# Nanobody substitutions against a Streptomyces carrier domain

An aspartate on one of the target's helices sat at the center of this site, within reach of two nanobody loops. The target was a carrier domain-containing protein from Streptomyces, possibly a single domain of it. All structures and binding outcomes here were computed, and none came from an assay.

Target sequence: MSMPVETTAEAVHELIRAELVDLGIPRETIAPDTKFDTMEIDSLDVADLMTTIKRQYGVDIRRAELADVTIGELVDRIVSSTSC

Starting nanobody: QVQLVESGGGLVQAGDSLRLSCAASGRTFSNHPMAWFRQAPGKEREFVAAILPYSGSTYYADSVRGRFTISKDNAKNTVNLRMNSLKSEDTAIYYCAARKLVDFSGYYSASEVAYWGQGTQVTVSS

Predicted complex (target, then binder):
């Protein structure tokens, strides 16, 4: 894994939002306080998202950890994991 | 390195309000969970409140919920704790704290803290 380039919360949020829109989630429902369990995506789609996160940021997050987690909190986890 | 400096402690009467501030150094300050802990005489340090950097999610110990408010000023790199309706049992040394990684609960024990401040005394007289 190469060292990640500077990771900002805004960049991480944008990547997650784009992936969710590509999976069919309406853009207007995607906000930092939106919980993952309220979105209509299946386990394969979540796995694909987590794979993208791991590839892009080197952060390994299991689907089970996302129960009751908001998008903003996921962003916080990713940013804290990539900060030296 | 993160360096944490608390201020705002003092002697107040029960029912009063007090505001603590924690100044942090280092540009990674805004990327990590920040918290307040406290230690009363003869007790272990206990979690008081935490705030996450992007979501702004806040977490409170049951003993302070509804009375204390944690906030963060990213422009000044400060974390603040507003304490209302103070009680004698709030008497303690208050510590600013940070950990490296976000736990999705946002709540964490003293053993998970990566950086501590020096502490500021709060004394609440009846």

Numbering runs sequentially along each chain, with no antibody scheme. The central aspartate was target D76. The binder's CDR2 lay against it and nearby G72 and E73, CDR1 met target V79 and S83, and CDR3 stretched from target E65 to S81. Each trial substituted binder residues in the working design, the best one up to that point.

## Trial 1: L52I, Y54H, S55T

In CDR2, L52 grazed target E73 and D76. Y54 lay against target A9, H13, P32, G72 and V75, hydrogen bonding to H13 and, through backbone, D76. S55 touched target G72 and E73 and made side-chain and backbone hydrogen bonds with D76.

Replacing all three caused a large predicted regression from the starting design. No reliable pose emerged, and the loss could not be assigned to one substitution.

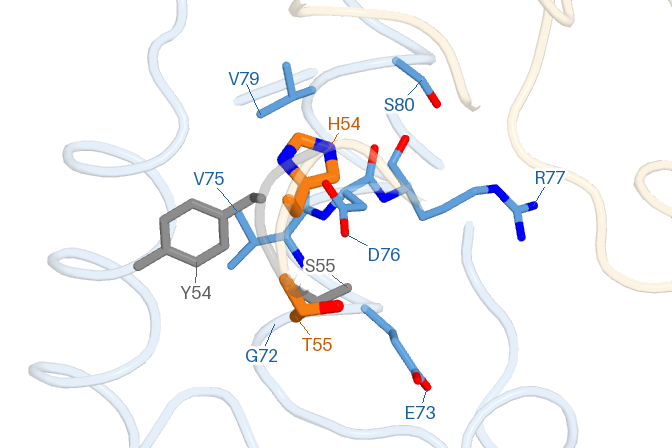
Y54H and S55T laid onto the earlier pose near target G72, E73 and D76, with old side chains gray, new ones orange and target residues blue. Each close-up shows one of several predicted models, with close polar atoms joined by dashes; the text goes by what most predictions agree on, which may be fewer bonds.

## Trial 2: N31V

N31, in CDR1, rested on target V79 and S83 and hydrogen bonded to S83.

With N31V, predicted binding came out stronger, and this became the working design. Valine kept both contacts without the hydrogen bond, suggesting that a nonpolar neighbor for target V79 was worth more than that bond.

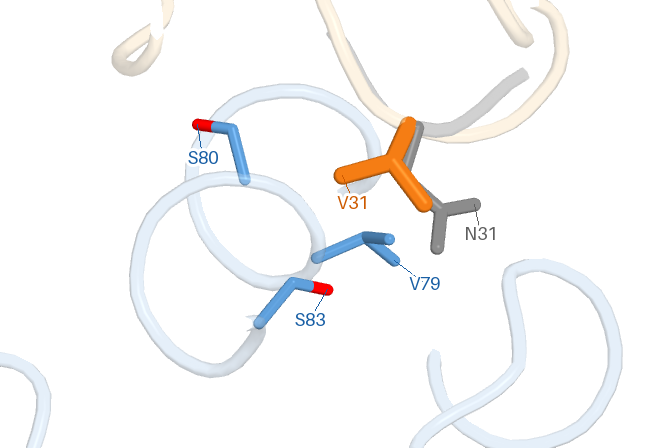
N31V beside target V79, S80 and S83.

## Trial 3: L52N

L52 made only glancing contact with target E73 and D76.

The L52N variant was predicted to bind far less strongly, and no dependable pose was found. Such light contacts did not explain the loss; leucine may have helped to shape CDR2.

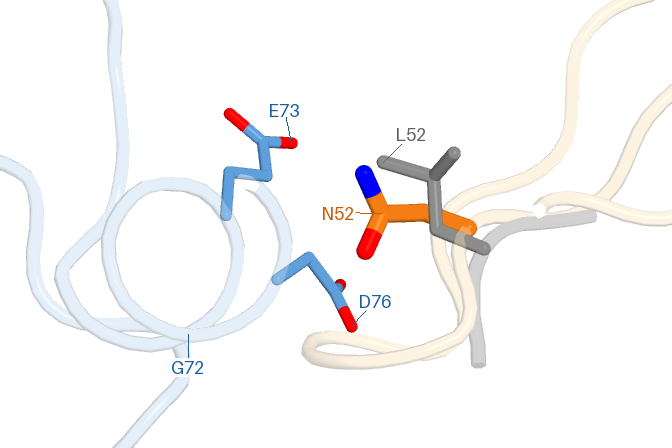
L52N laid onto the earlier pose near target G72, E73 and D76.

## Trial 4: R27K, L52Y, Y59R, L101K

R27 brushed target S83, L52 and Y59 brushed target E73, with L52 also near D76, and L101 rested on target S81.

With these swapped in, the nanobody ended up a much weaker predicted binder. Y52 packed against target E73 and R59 formed a salt bridge with it, but K27 had no stable contact and K101 only grazed target S80. Pairing opposite charges was evidently not enough to carry this combination.

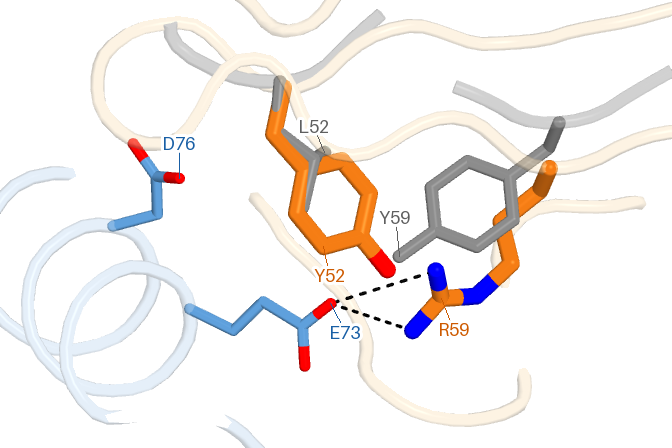
L52Y and Y59R beside target E73 and D76.

## Trial 5: S55T

S55 sat against target G72 and E73, with its hydroxyl bonded to D76.

After S55T, the binder was expected to hold the target far more loosely, and it had no trustworthy pose. Threonine keeps a hydroxyl, so its extra methyl probably crowded the site or disturbed the loop. This substitution alone could have accounted for trial 1.

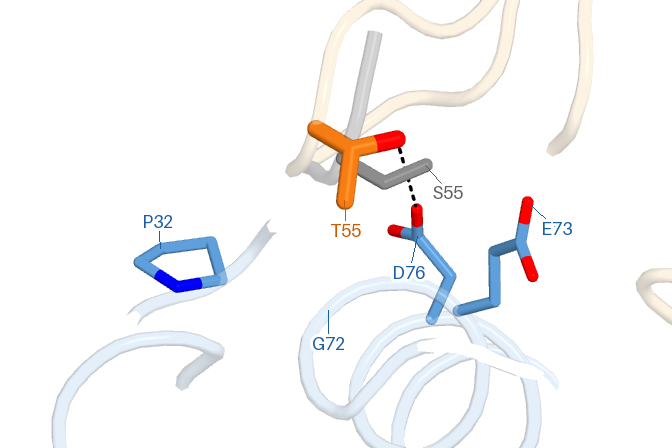
S55T near target P32, G72, E73 and D76.

## Trial 6: T28V, S57T, L101T, Y107R

T28 and Y107 had no lasting target contact. S57 touched and hydrogen bonded to target E73, and L101 lay on target S81.

The set was a predicted improvement and became the working design. T57 and T101 kept their predecessors' contacts, while V28 and R107 stayed off the target. Binder L52 settled onto target D76, and binder V102 lost its packing against target S80. These small shifts did not reveal which substitution helped.

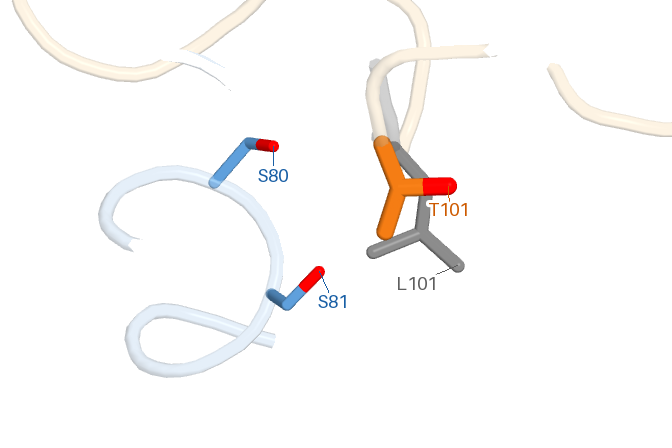
L101T beside target S80 and S81.

## Trial 7: S30Y, V31I, R99M

S30 skimmed target V79, V31 lay against target V79 and S83, and R99 had no consistent contact.

With these substitutions, computed binding came out stronger, and all were carried forward. Y30 and I31 had the same partners as before, and M99 remained off the target. Elsewhere, binder L52 gained packing on target E73, and binder T101 traded packing on target S81 for hydrogen bonds to S80 and S81. The gain may have come from better-seated loops, though no substitution was isolated.

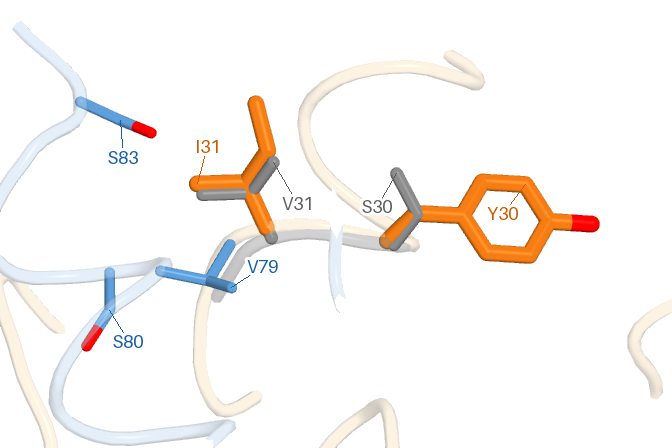
V31I and S30Y near target V79, S80 and S83.

## Trial 8: F104N

F104, in CDR3, nestled among target E65, L66, V69, E73, L74 and R77.

The F104N variant was predicted to bind far less strongly, with no credible pose. A small polar amide probably could not replace a ring covering that leucine- and valine-lined patch.

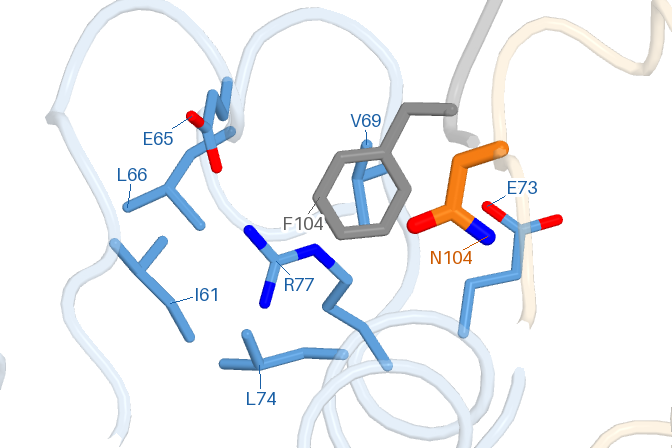
F104N among target E65, L66, V69, L74 and R77.

## Trial 9: Y30D, L52R, P53L, Y54F

Y30 grazed target V79, L52 lay on target E73 and D76, and P53 on D76. Y54 occupied the pocket by target A9 and V75, bonded to H13.

These swaps left a much weaker predicted binder whose pose was unresolved. Phenylalanine lacks the hydroxyl for bonding to target H13, but the other three changes could equally have contributed.

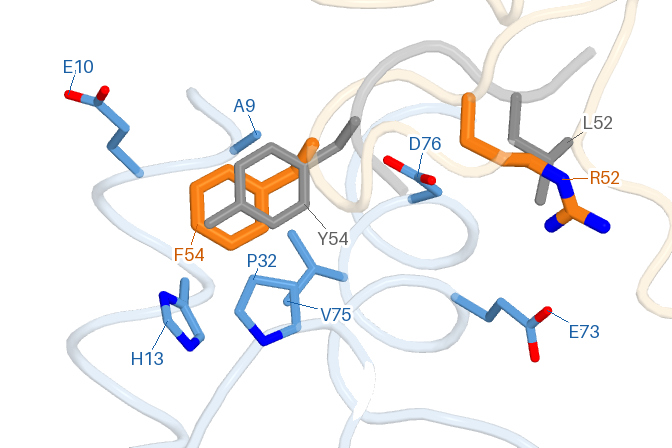
Y54F and L52R near target A9, H13, E73 and D76.

## Trial 10: H32S, P53Y, T101Q, V102Q

Binder H32 had no stable contact, P53 touched target D76, and T101 bonded to target S80 and S81. V102 lay on target D76 and R77, with backbone hydrogen bonds to R77 and S80.

After these changes, the modelled hold was far looser. S32 stayed off the target, and Y53 reached target A9 with a backbone bond to D76. Q101 touched target R77 and kept only the S81 bond, while Q102 kept its packing but lost the R77 bond. Binder L52 also left target E73. The longer side chains may have unsettled both loops.

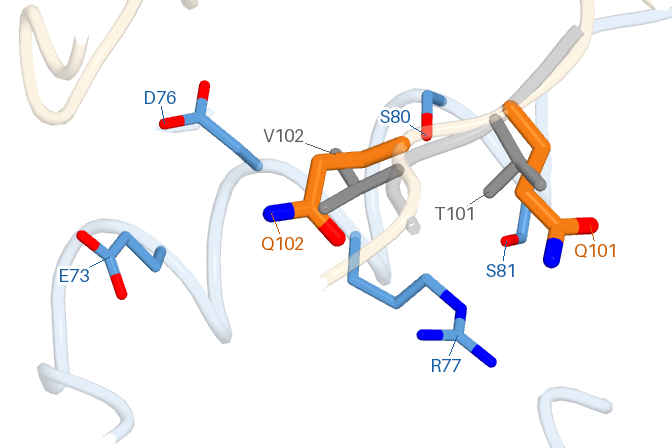
V102Q and T101Q near target D76, R77, S80 and S81.

## Trial 11: P33I, L52M, Y115V

Binder P33 brushed target S80, L52 rested on target E73 and D76, and Y115 had no regular contact.

This combination was a large predicted regression and gave no reliable pose. The contacts offered little explanation, although even a nonpolar replacement for L52 might have altered the loop's shape.

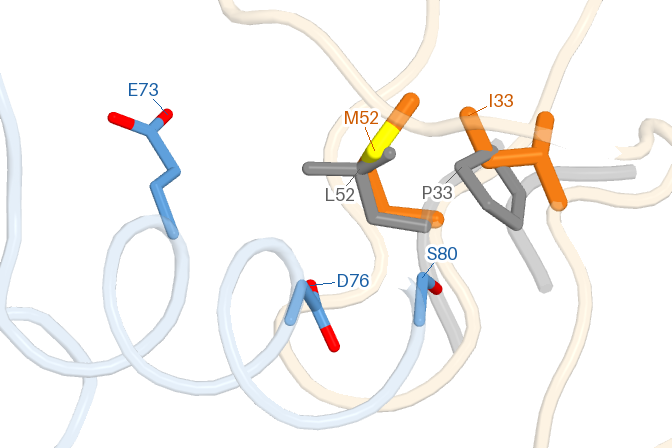
L52M and P33I near target E73, D76 and S80.

## Trial 12: Y30L, Y54H, S55L

Y30 skimmed target V79, Y54 filled the pocket beside target H13, and S55 bonded to target D76.

With this set, predicted binding came out much weaker. L30 lost contact, and H54 touched target A9, G72 and D76 but no longer H13, P32 or V75. L55 turned toward target P32, D33 and T70, giving up both D76 bonds, and binder L52 also left D76. CDR2 appeared to fit less well overall.

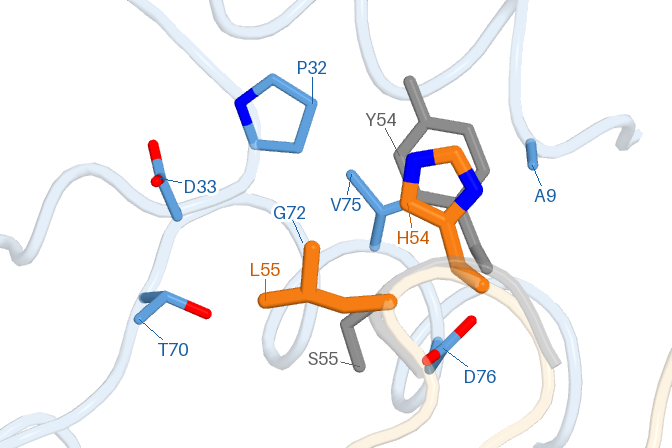
Y54H and S55L near target A9, P32, D33, T70 and D76.

## Trial 13: P53Y, S55H, T101Y

P53 rested on target D76, S55 hydrogen bonded to it, and T101 bonded to target S80 and S81.

The variant was expected to bind far less strongly. Y53 made only a backbone bond to target D76, and Y101 merely brushed the two serines. H55 gained hydrogen bonds to target D33 and the P32 backbone but lost the side-chain bond to D76. The new contacts apparently did not repay the lost ones.

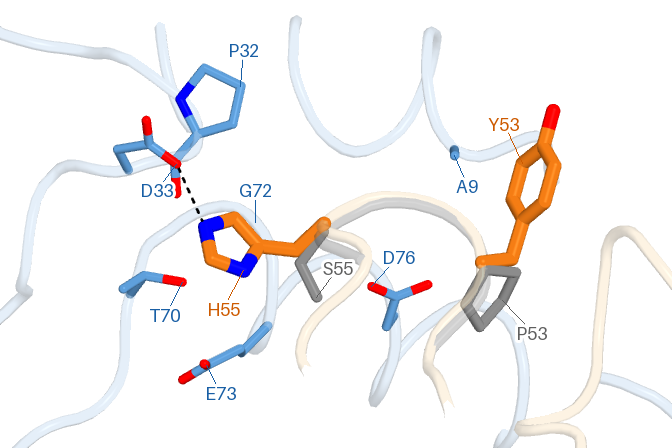
S55H and P53Y near target P32, D33, E73 and D76.

## Trial 14: S55N

S55 engaged target D76 through both side chain and backbone.

Swapping in asparagine produced a much weaker predicted binder. N55 kept the backbone bond and the packing on target G72 and E73, and binder T101 gained a bond to the target R77 backbone. The side-chain bond to target D76 disappeared, however. Together with S55T, this suggested a need for serine's small size and precisely placed hydroxyl.

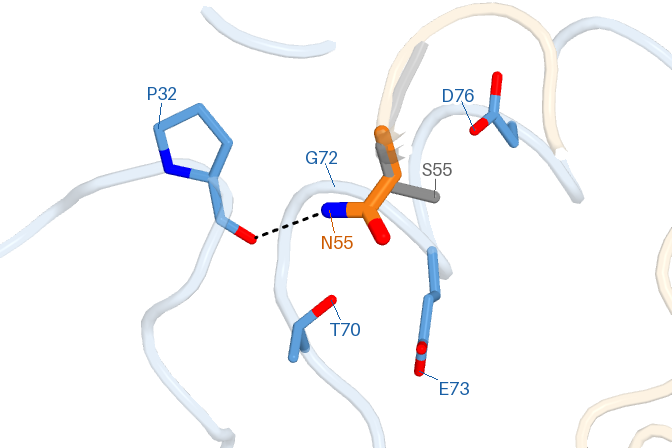
S55N near target G72, E73 and D76.

## Trial 15: Y54D

Y54 spanned target A9, H13, P32, G72 and V75.

After Y54D, the predicted grip was far looser. D54 still bonded to target H13 and, through backbone, D76, but packed only on A9. The pose shifted, and binder I31 lost target V79. Emptying the pocket while placing a negative charge near target D76 was the likely cause.

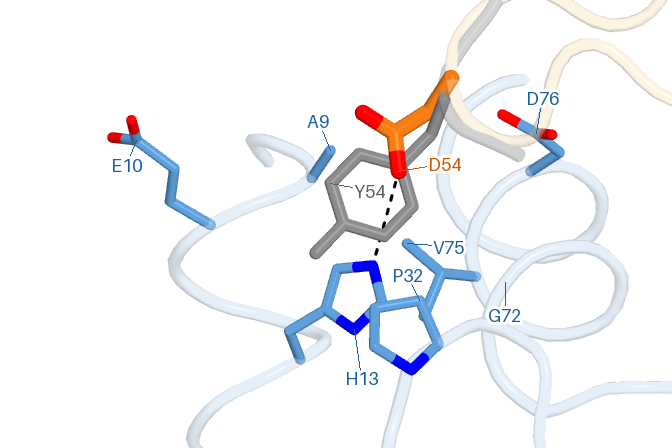
Y54D near target A9, H13, V75 and D76.

## Trial 16: F104P

F104 covered the patch around target L66, V69 and L74.

F104P was a large predicted regression. Proline only grazed target R77, the pose moved, and binder T101 lost its bonds to target S80 and S81 while binder L52 left target E73. As with asparagine, the missing ring probably removed an anchor.

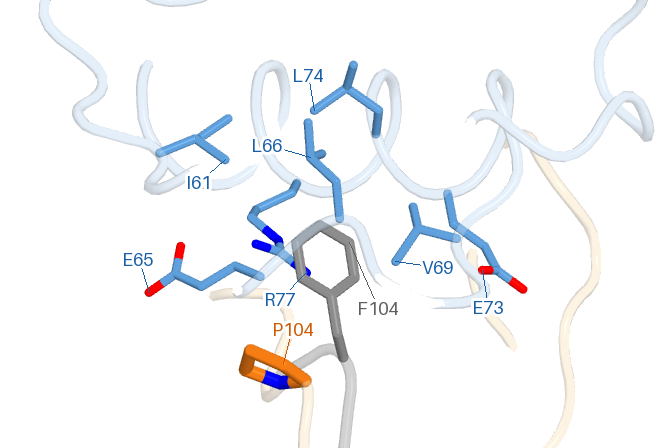
F104P near target L66, V69, L74 and R77.

## Trial 17: L52A, Y54W, V102Y, F104R

L52 touched target E73 and D76, Y54 bonded to target H13, V102 lay on target D76 and R77, and F104 covered the target L66 patch.

With all four replaced, computed binding came out much weaker. A52 only brushed target D76, W54 occupied the pocket without bonding to H13, and Y102 lost valine's backbone bonds. R104 formed a salt bridge with target E73 and a bond to the D68 backbone but abandoned L66 and L74. Binder I31, S55 and T57 also lost contacts. Disturbing both aromatic anchors probably outweighed the new polar interactions.

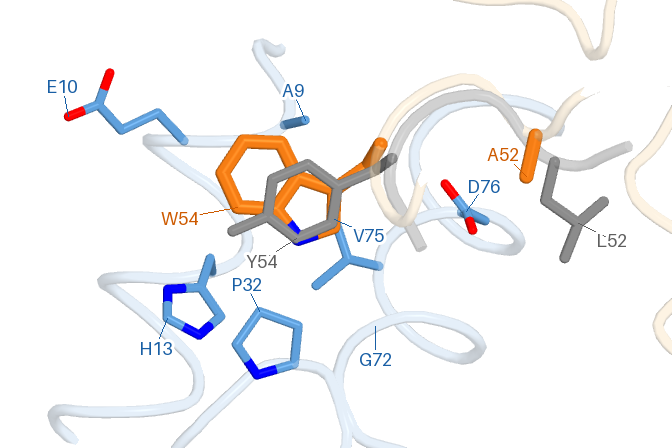
Y54W and L52A near target A9, H13, V75 and D76.

## The overall best design

The trial 7 design finished best, with a confidently modelled interface and far stronger predicted binding than the start. It carried T28V, S30Y, N31I, S57T, R99M, L101T and Y107R.

Final sequence: QVQLVESGGGLVQAGDSLRLSCAASGRVFYIHPMAWFRQAPGKEREFVAAILPYSGTTYYADSVRGRFTISKDNAKNTVNLRMNSLKSEDTAIYYCAAMKTVDFSGRYSASEVAYWGQGTQVTVSS

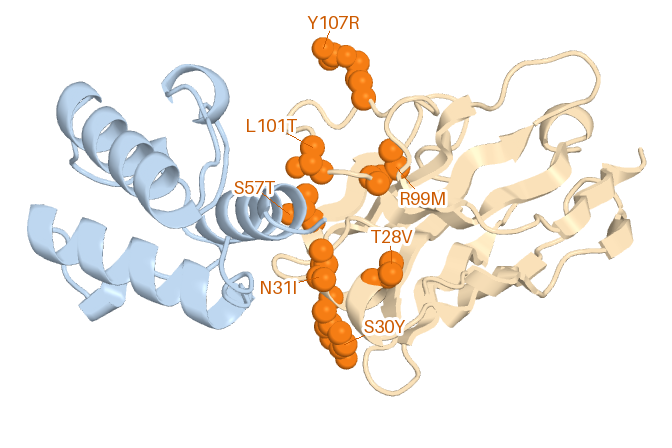
The final complex, with the target pale blue, the binder pale orange and side chains that differ from the start as orange spheres.

## What this target wants from a binder

The predictions favored two aromatic anchors: binder Y54, filling the pocket by target A9 and V75 while bonding to H13, and binder F104, over target L66, V69 and L74. Around target D76, they favored the binder's small S55 hydroxyl, nonpolar L52 and P53, and compact V102, though P53 and V102 were only changed in combinations.

At the edges, a branched nonpolar side chain at binder position 31 suited target V79. Threonines at binder positions 57 and 101 supplied hydrogen bonds to target E73 and to S80 and S81, without being tested alone.

The predictions argued against enlarging S55, replacing L52, shrinking either anchor or putting an acid at position 54 beside target D76. Salt bridges to target E73 did not rescue either variant that formed one.